Side-chain replacements in a nanobody against a plant O-methyltransferase dimerisation domain

The target is a plant O-methyltransferase dimerisation domain-containing protein from Pentapetalae.

Target sequence: MELINEESASELLQAQTHVWNHIFNFINSMTLKCAVQLGIPDVIHKHGKPMTLSELVSSLPIHPSKTQYVHRLMRVLVHSGFFSQQNLDGVHSQDQAYFLTPIHSSPSQG

Starting nanobody, numbered sequentially along the chain: QVQLVESGGGLVQAGGSLRLSCAASGSSGRFALMGWYRQAPGKQRELVAAILTYKVYPYADSVKGRFTLSRDNAKNTVYLQMNSLKPEDTAVYYCNVVTRDDYWGQGTQVTVSS

Predicted complex (target, then binder):
Amino acid sequence: MELINEESASELLQAQTHVWNHIFNFINSMTLKCAVQLGIPDVIHKHGKPMTLSELVSSLPIHPSKTQYVHRLMRVLVHSGFFSQQNLDGVHSQDQAYFLTPIHSSPSQG
Amino acid sequence: QVQLVESGGGLVQAGGSLRLSCAASGSSGRFALMGWYRQAPGKQRELVAAILTYKVYPYADSVKGRFTLSRDNAKNTVYLQMNSLKPEDTAVYYCNVVTRDDYWGQGTQVTVSS
Repeated sequence: MELINEESASELLQAQTHVWNHIFNFINSMTLKCAVQLGIPDVIHKHGKPMTLSELVSSLPIHPSKTQYVHRLMRVLVHSGFFSQQNLDGVHSQDQAYFLTPIHSSPSQG
Repeated sequence: QVQLVESGGGLVQAGGSLRLSCAASGSSGRFALMGWYRQAPGKQRELVAAILTYKVYPYADSVKGRFTLSRDNAKNTVYLQMNSLKPEDTAVYYCNVVTRDDYWGQGTQVTVSS
């Protein structure tokens, strides 16, 4: 009886994990597509240093009232590892800035 | 305008391998999202894998460890190496390239027998 319950619980946990992974993959793909279509990777790359949300929104062809949508978009992409955040000034700043997540060294970078 | 040339599909036995390629031509920005979706009969199109320059979006769970996505930036070409193929991998595979616009290939059939 208990072994049957443990197998059933394990099967349910696997099914829930599969569903959650599928949902996250879908959200992340839609989010990443949107970021590319808005020009976000290009804008951050051209900026040359970590870029605040305010700076980013100001550089995009969107109305400033859409700032919270860009914020939500970037939160998903930071969570998924496509962008990273860091504190500006490190010690005393509450501001966060975005940059493209570095990869392992590539031959072209050395 | 971006044009896509897909190749590498076909019929293969379970356990076999195929390599899909998609070459993009035309003007594009520095950062294009390139990848593959697949659609089996009666099912919705699903993302298999995508790559932004050097960062691969997480693979679909059903293909992790079996498929590898890579990109040749000089040739604007993305490759999907498909190993240990299963009948459930049977689908039309579509190349997708995203810039400011969203571009799709014509699709290539992959059929895994047995």

All structures and binding effects described here are computed, and none has been measured.

The first mutant changes the binder's Asn96 to Trp, in CDR3, and is computed to be unfavorable. Asn96 only grazes the target's Lys33, and with tryptophan there the nanobody has no reliable predicted placement. The large ring may be hard to accommodate, but no new contacts can be read to confirm this.

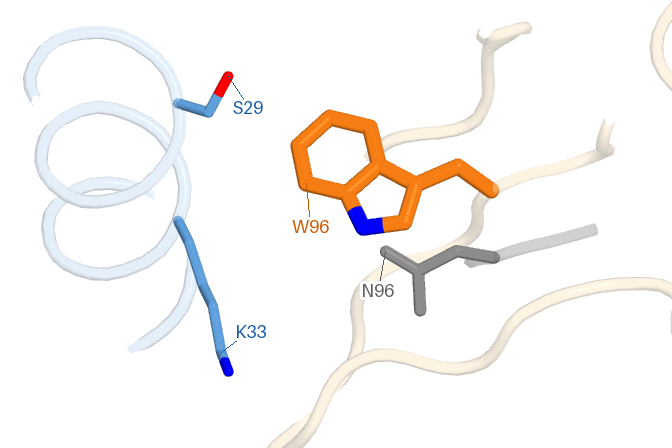
Asn96 to Trp near the target's Ser29 and Lys33, with the old side chain gray, the new one orange and target residues blue. Only one of the repeated predictions is pictured each time, with dashes for its possible hydrogen bonds; the text follows the consensus of the predictions, so the two can differ.

Replacing Arg30 with Asn, Leu33 with Phe and Val98 with Ile is computed to be strongly unfavorable. In the starting design, Arg30 rests against the target's His45, while Leu33 and Val98 share a helical patch around the target's Lys33 and Val36. The mutant's position is uncertain. Enlarging both hydrophobic residues could crowd that patch, although the change at position 30 may also matter.

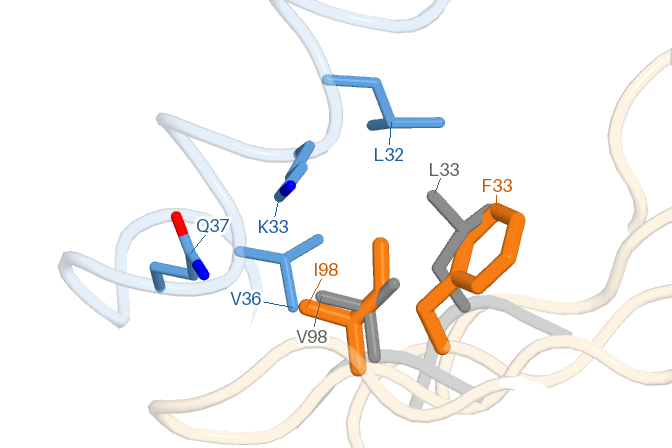
Val98 to Ile and Leu33 to Phe beside the target's Leu32, Lys33, Val36 and Gln37.

Leu33 to Asn, Lys55 to Arg and Arg100 to Lys together are also computed to be very unfavorable. Lys55, in CDR2, lies against the target's Phe82, and Arg100 skims the target's Gln37 to Gly39. No dependable complex emerges. Both basic positions keep their charge, so suspicion falls on the polar asparagine facing the target's nonpolar Leu32 and Val36, though it is not tested alone.

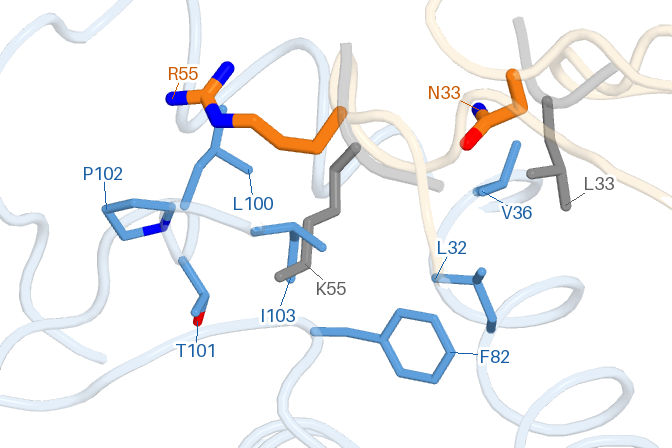
Lys55 to Arg and Leu33 to Asn, with target residues including Leu32, Val36, Phe82 and Ile103.

A mutant carrying Val56 to Leu, Tyr59 to Ser, Thr99 to Lys and Arg100 to Asp is computed to be highly unfavorable. All four original residues touch the target only lightly, yet the model can no longer place the nanobody with confidence. The contacts do not explain so large a loss.

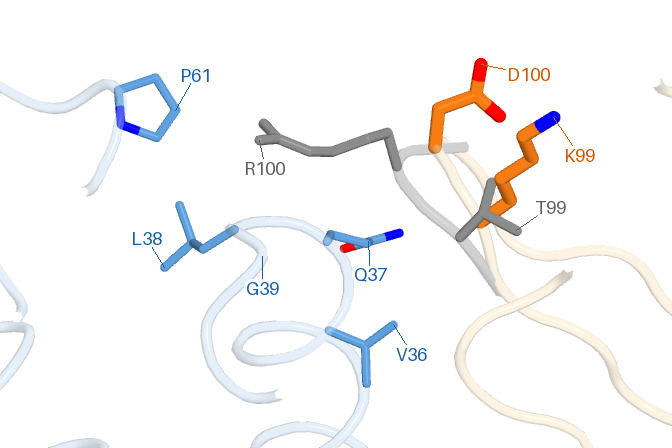
Arg100 to Asp and Thr99 to Lys near the target's Val36, Gln37, Leu38 and Gly39.

Phe31 to His, Tyr54 to Leu, Tyr57 to Arg and Pro58 to Ile make a combination computed to be strongly unfavorable. Originally, Phe31 lies among the target's Pro41, Asp42, His45 and Leu100, and Tyr54 meets its Ile103. Tyr57 packs against the target's Phe82 and hydrogen bonds to its backbone at Asn25 and Ser29. Altering these aromatic residues at once plausibly removes much of the packing, and the mutant has no trustworthy pose.

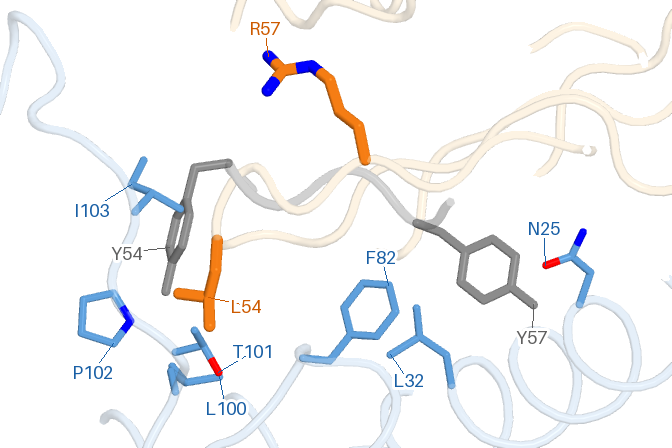
Tyr57 to Arg and Tyr54 to Leu, laid onto the earlier pose near the target's Asn25, Phe82 and Ile103.

With Arg30 to Ile, Leu33 to Tyr, Tyr57 to Phe and Asn96 to Ile, the result is computed to be very unfavorable. The binding arrangement is again unresolved. Phenylalanine keeps the ring of Tyr57 but lacks its hydrogen-bonding hydroxyl, while tyrosine adds bulk where Leu33 meets the target helix. Either could contribute, as could the other replacements.

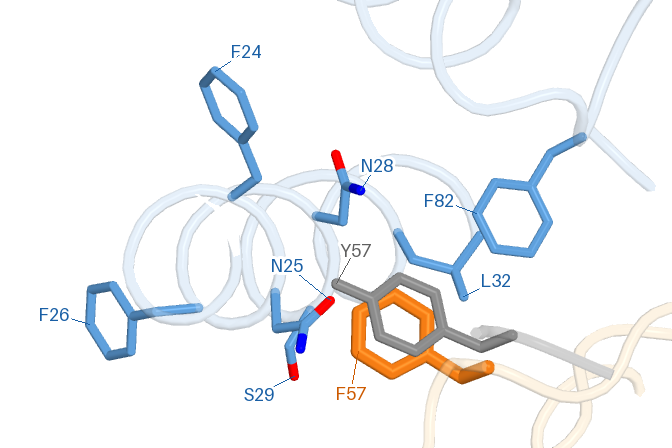
Tyr57 to Phe among target residues including Asn25, Asn28, Ser29 and Phe82.

The next mutant combines Leu52 to Met, Tyr57 to Ser, Asp101 to Pro and Asp102 to Gly, and is computed to be sharply unfavorable. It gives up both the Tyr57 ring and the carboxylate with which Asp102 forms a salt bridge to the target's Lys33. Proline and glycine may also reshape CDR3. Without a credible model of the complex, these remain possibilities.

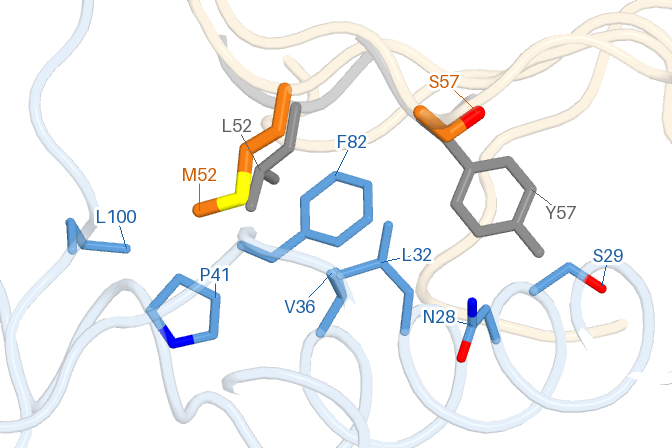
Tyr57 to Ser and Leu52 to Met, laid onto the earlier pose near the target's Ser29, Leu32, Pro41 and Phe82.

Changing Tyr57 to His, Asn96 to Trp and Arg100 to Val is computed to be unfavorable. Histidine's shorter ring may not reach the target backbone as tyrosine does, but the placement is too uncertain to tell. Trp96 is already unfavorable alone, so the others need not be to blame. The starting nanobody remains the best design so far.

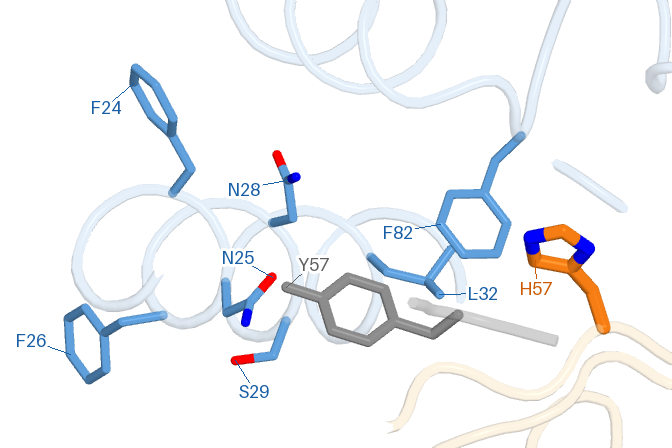
Tyr57 to His, laid onto the earlier pose beside the target's Asn25, Asn28, Ser29 and Phe82.

On its own, Leu52 to Tyr is computed to be roughly neutral. The leucine contacts the target's Pro41, whereas tyrosine also reaches its Leu32, Val36 and Phe82 and hydrogen bonds to its His104. However, the nanobody shifts, and its Val98 loses the target's Val36. Gains and losses may cancel, and the replacement is not kept.

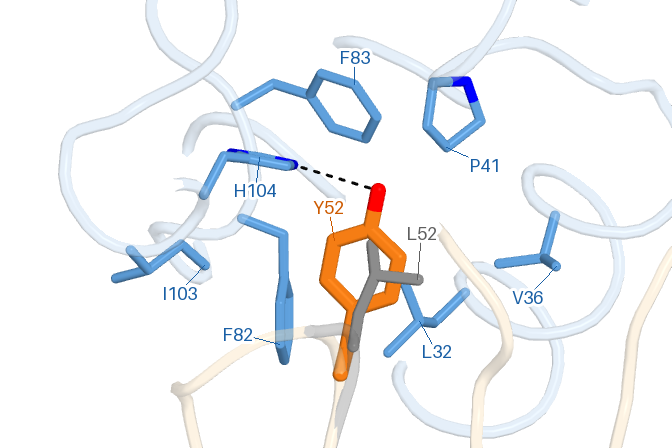
Leu52 to Tyr among target residues including Leu32, Val36, Pro41, Phe82 and His104.

Thr53 to Arg, also in CDR2, is computed to be favorable. Threonine makes no lasting contact, but the longer arginine reaches the target's Ile103, and the neighboring Tyr54 gains packing and a backbone hydrogen bond at the target's Pro102. Arginine's hydrocarbon stem can lie along a nonpolar side chain, which probably helps engage this target loop. This mutant becomes the best design so far.

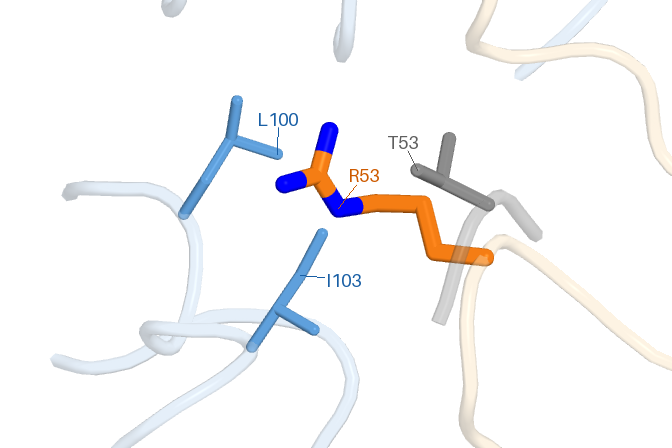
Thr53 to Arg beside the target's Leu100 and Ile103.

Adding Phe31 to Tyr, Val56 to Trp, Pro58 to Gln and Arg100 to Tyr is computed to be strongly unfavorable. Trp56 and Gln58 both pack against the target's Phe82, but the pose moves. Tyr31 keeps only the target's Asp42 from the pocket that phenylalanine occupied, and Arg53 leaves the target's Ile103. The new contacts apparently fail to repay those lost.

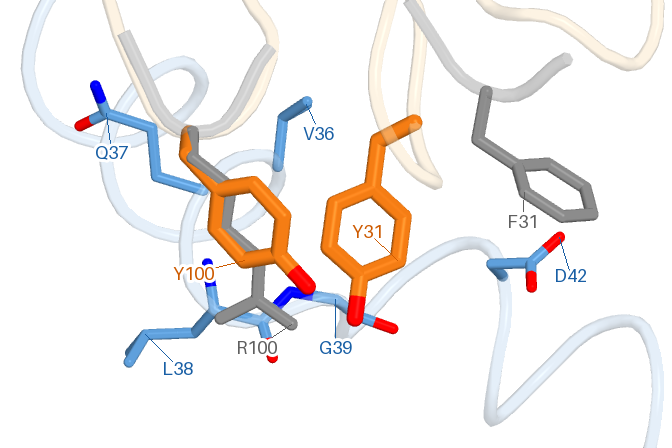
Phe31 to Tyr and Arg100 to Tyr near the target's Gln37, Leu38 and Asp42, with the old binder laid onto the new pose.

A mutant with Phe31 to Met, Val98 to Gln and Arg100 to Phe is computed to be unfavorable. Met31 retains phenylalanine's partners, and Gln98 hydrogen bonds to the target's Lys33 but stops packing on its Gln37. Phe100 loses the hydrogen bond that arginine makes, in the best design so far, to the backbone of the target's Leu38. Since Arg30 meanwhile gains a salt bridge to the target's Asp42, the contacts give no clear explanation.

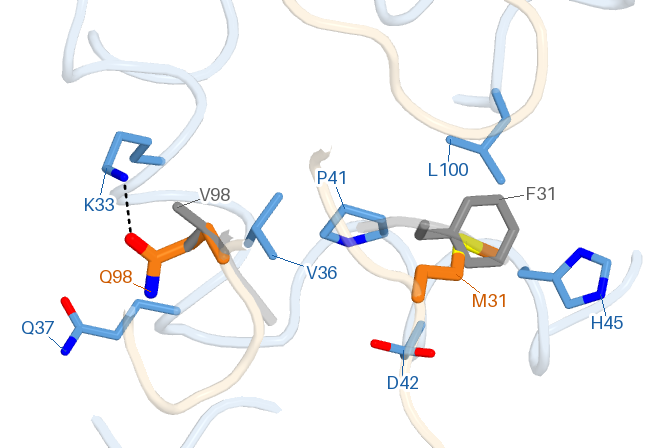
Phe31 to Met and Val98 to Gln, with target residues including Lys33, Val36, Pro41, Asp42 and His45.

Together, Leu52 to Phe, Tyr59 to Leu and Asp102 to Glu are computed to be favorable. Leu52 now touches the target's Phe82, and phenylalanine extends this to the hydrophobic patch of Leu32, Val36 and Pro41. Glu102 keeps the salt bridge to the target's Lys33 and also packs against it, while position 59 stays peripheral. Tyr54 loses its hold on the target's Pro102. Fuller packing is a plausible source of the gain, though tyrosine covers the same patch from position 52 without benefit and no replacement here is isolated. All three are carried forward.

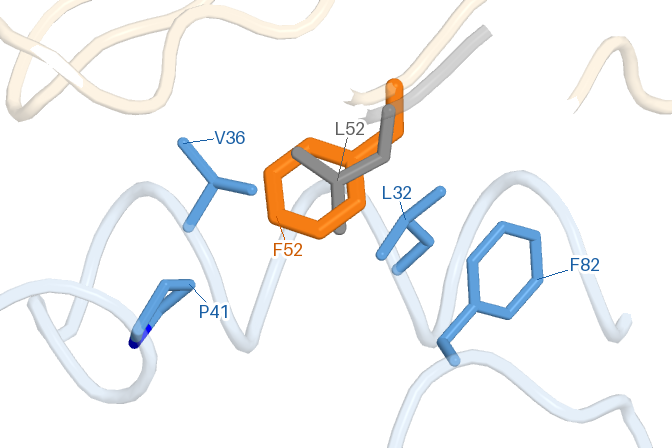
Leu52 to Phe against the target's Leu32, Val36, Pro41 and Phe82.

Arg53 to Leu, Tyr54 to Thr and Lys55 to Phe are jointly computed to be unfavorable. In the best design so far, Arg53 packs on the target's Leu100 and Ile103 and hydrogen bonds to the backbone of its Thr101. Leucine keeps none of this, which may account for the decline. Thr54 and Phe55 merely preserve the contacts with the target's Ile103 and Phe82, and Phe52 slips off Phe82.

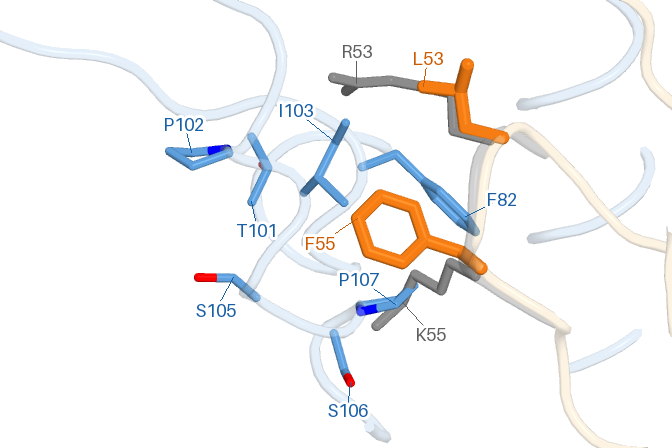
Lys55 to Phe and Arg53 to Leu near the target's Phe82 and its loop residues from Thr101 to Pro107.

The single replacement Arg53 to Lys is computed to be strongly unfavorable. Lysine only brushes the target's Leu100 and Thr101, and the backbone hydrogen bond disappears, as does packing by the binder's Pro58 and Arg100. Positive charge alone is evidently not enough. Arginine's reach and its flat, hydrogen-bonding guanidinium group seem to be what suit this site.

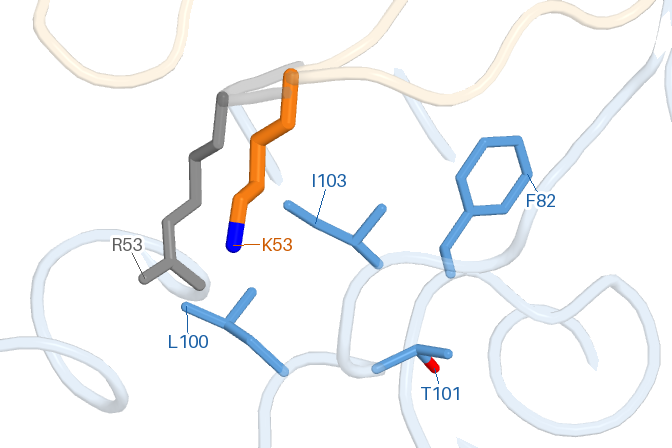
Arg53 to Lys beside the target's Phe82, Leu100, Thr101 and Ile103.

Combining Gly29 to Leu, Tyr54 to Asp, Lys55 to Phe and Pro58 to Asn is computed to be favorable. Where lysine meets only the target's Phe82, Phe55 also spreads over its Ile103, Ser105, Ser106 and Pro107. Asn58 trades proline's packing on the target's Asn25 for a hydrogen bond to its Ser29. Asp54 still touches the target's Ile103, though Arg53 no longer does, and Leu29 makes no steady contact. Phe55 lacks this wider reach alongside Leu53 and Thr54, so any benefit probably depends on its neighbors. The whole set enters the best design so far.

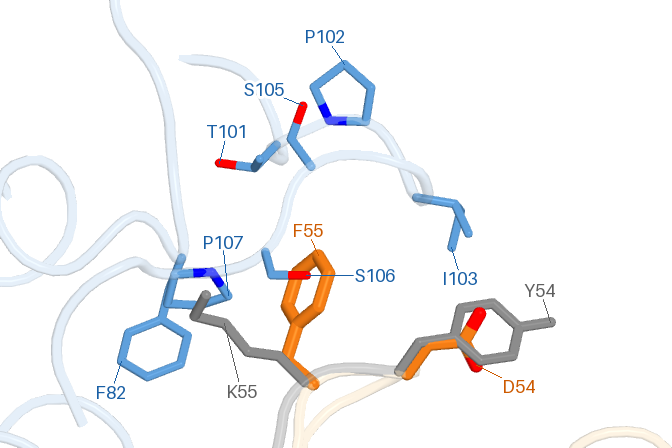
Lys55 to Phe and Tyr54 to Asp near the target's Phe82, Ile103, Ser105, Ser106 and Pro107.

Phe55 to Tyr is computed to make little difference. Tyrosine keeps the target's Ser106 and Pro107 but gives up its Phe82, Ile103 and Ser105. The contacts do not explain why this costs so little, and phenylalanine is retained.

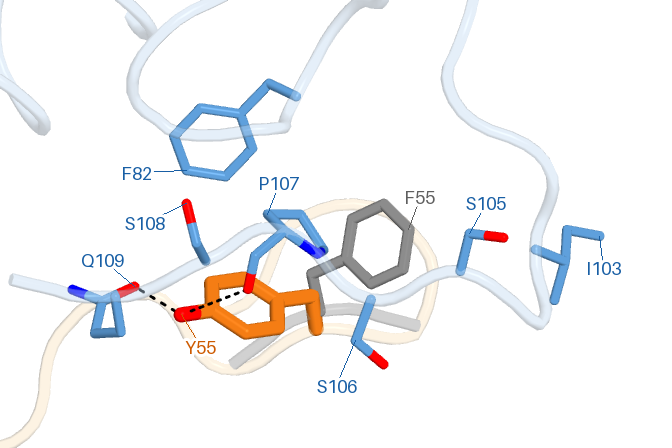
Phe55 to Tyr beside target residues including Phe82, Ile103, Ser106 and Pro107.

The best design overall therefore carries Leu29, Phe52, Arg53, Asp54, Phe55, Asn58, Leu59 and Glu102. It has a confidently modelled interface and is computed to be far more favorable than the starting nanobody.

Final sequence: QVQLVESGGGLVQAGGSLRLSCAASGSSLRFALMGWYRQAPGKQRELVAAIFRDFVYNLADSVKGRFTLSRDNAKNTVYLQMNSLKPEDTAVYYCNVVTRDEYWGQGTQVTVSS

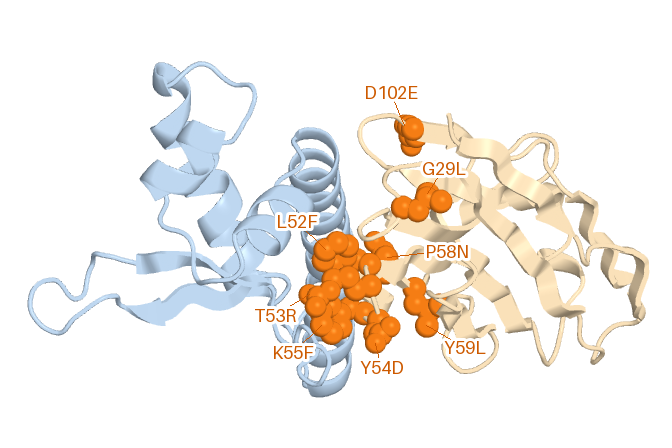
The final complex, with the target pale blue, the binder pale orange and side chains that differ from the start as orange spheres.

Against this target, the predictions favor a binder that covers the hydrophobic surface of Leu32, Val36, Pro41 and Phe82 and reaches the loop following Leu100. The clearest preference is for arginine at binder position 53, bonding to the target's Thr101 backbone. The favored design also has phenylalanine at 52 on the hydrophobic patch, phenylalanine or tyrosine at 55 against the loop, Asn58 bonding to the target's Ser29 and an acidic residue at 102 paired with the target's Lys33. It keeps Phe31, Leu33, Tyr57 and Val98 for packing, although these are only ever replaced in combinations.

The predictions argue against lysine at 53, tryptophan at 96 and changing several of those packing residues at once. They favor added contacts that leave the existing interface largely in place, since new contacts that come with a shifted pose bring no computed gain here.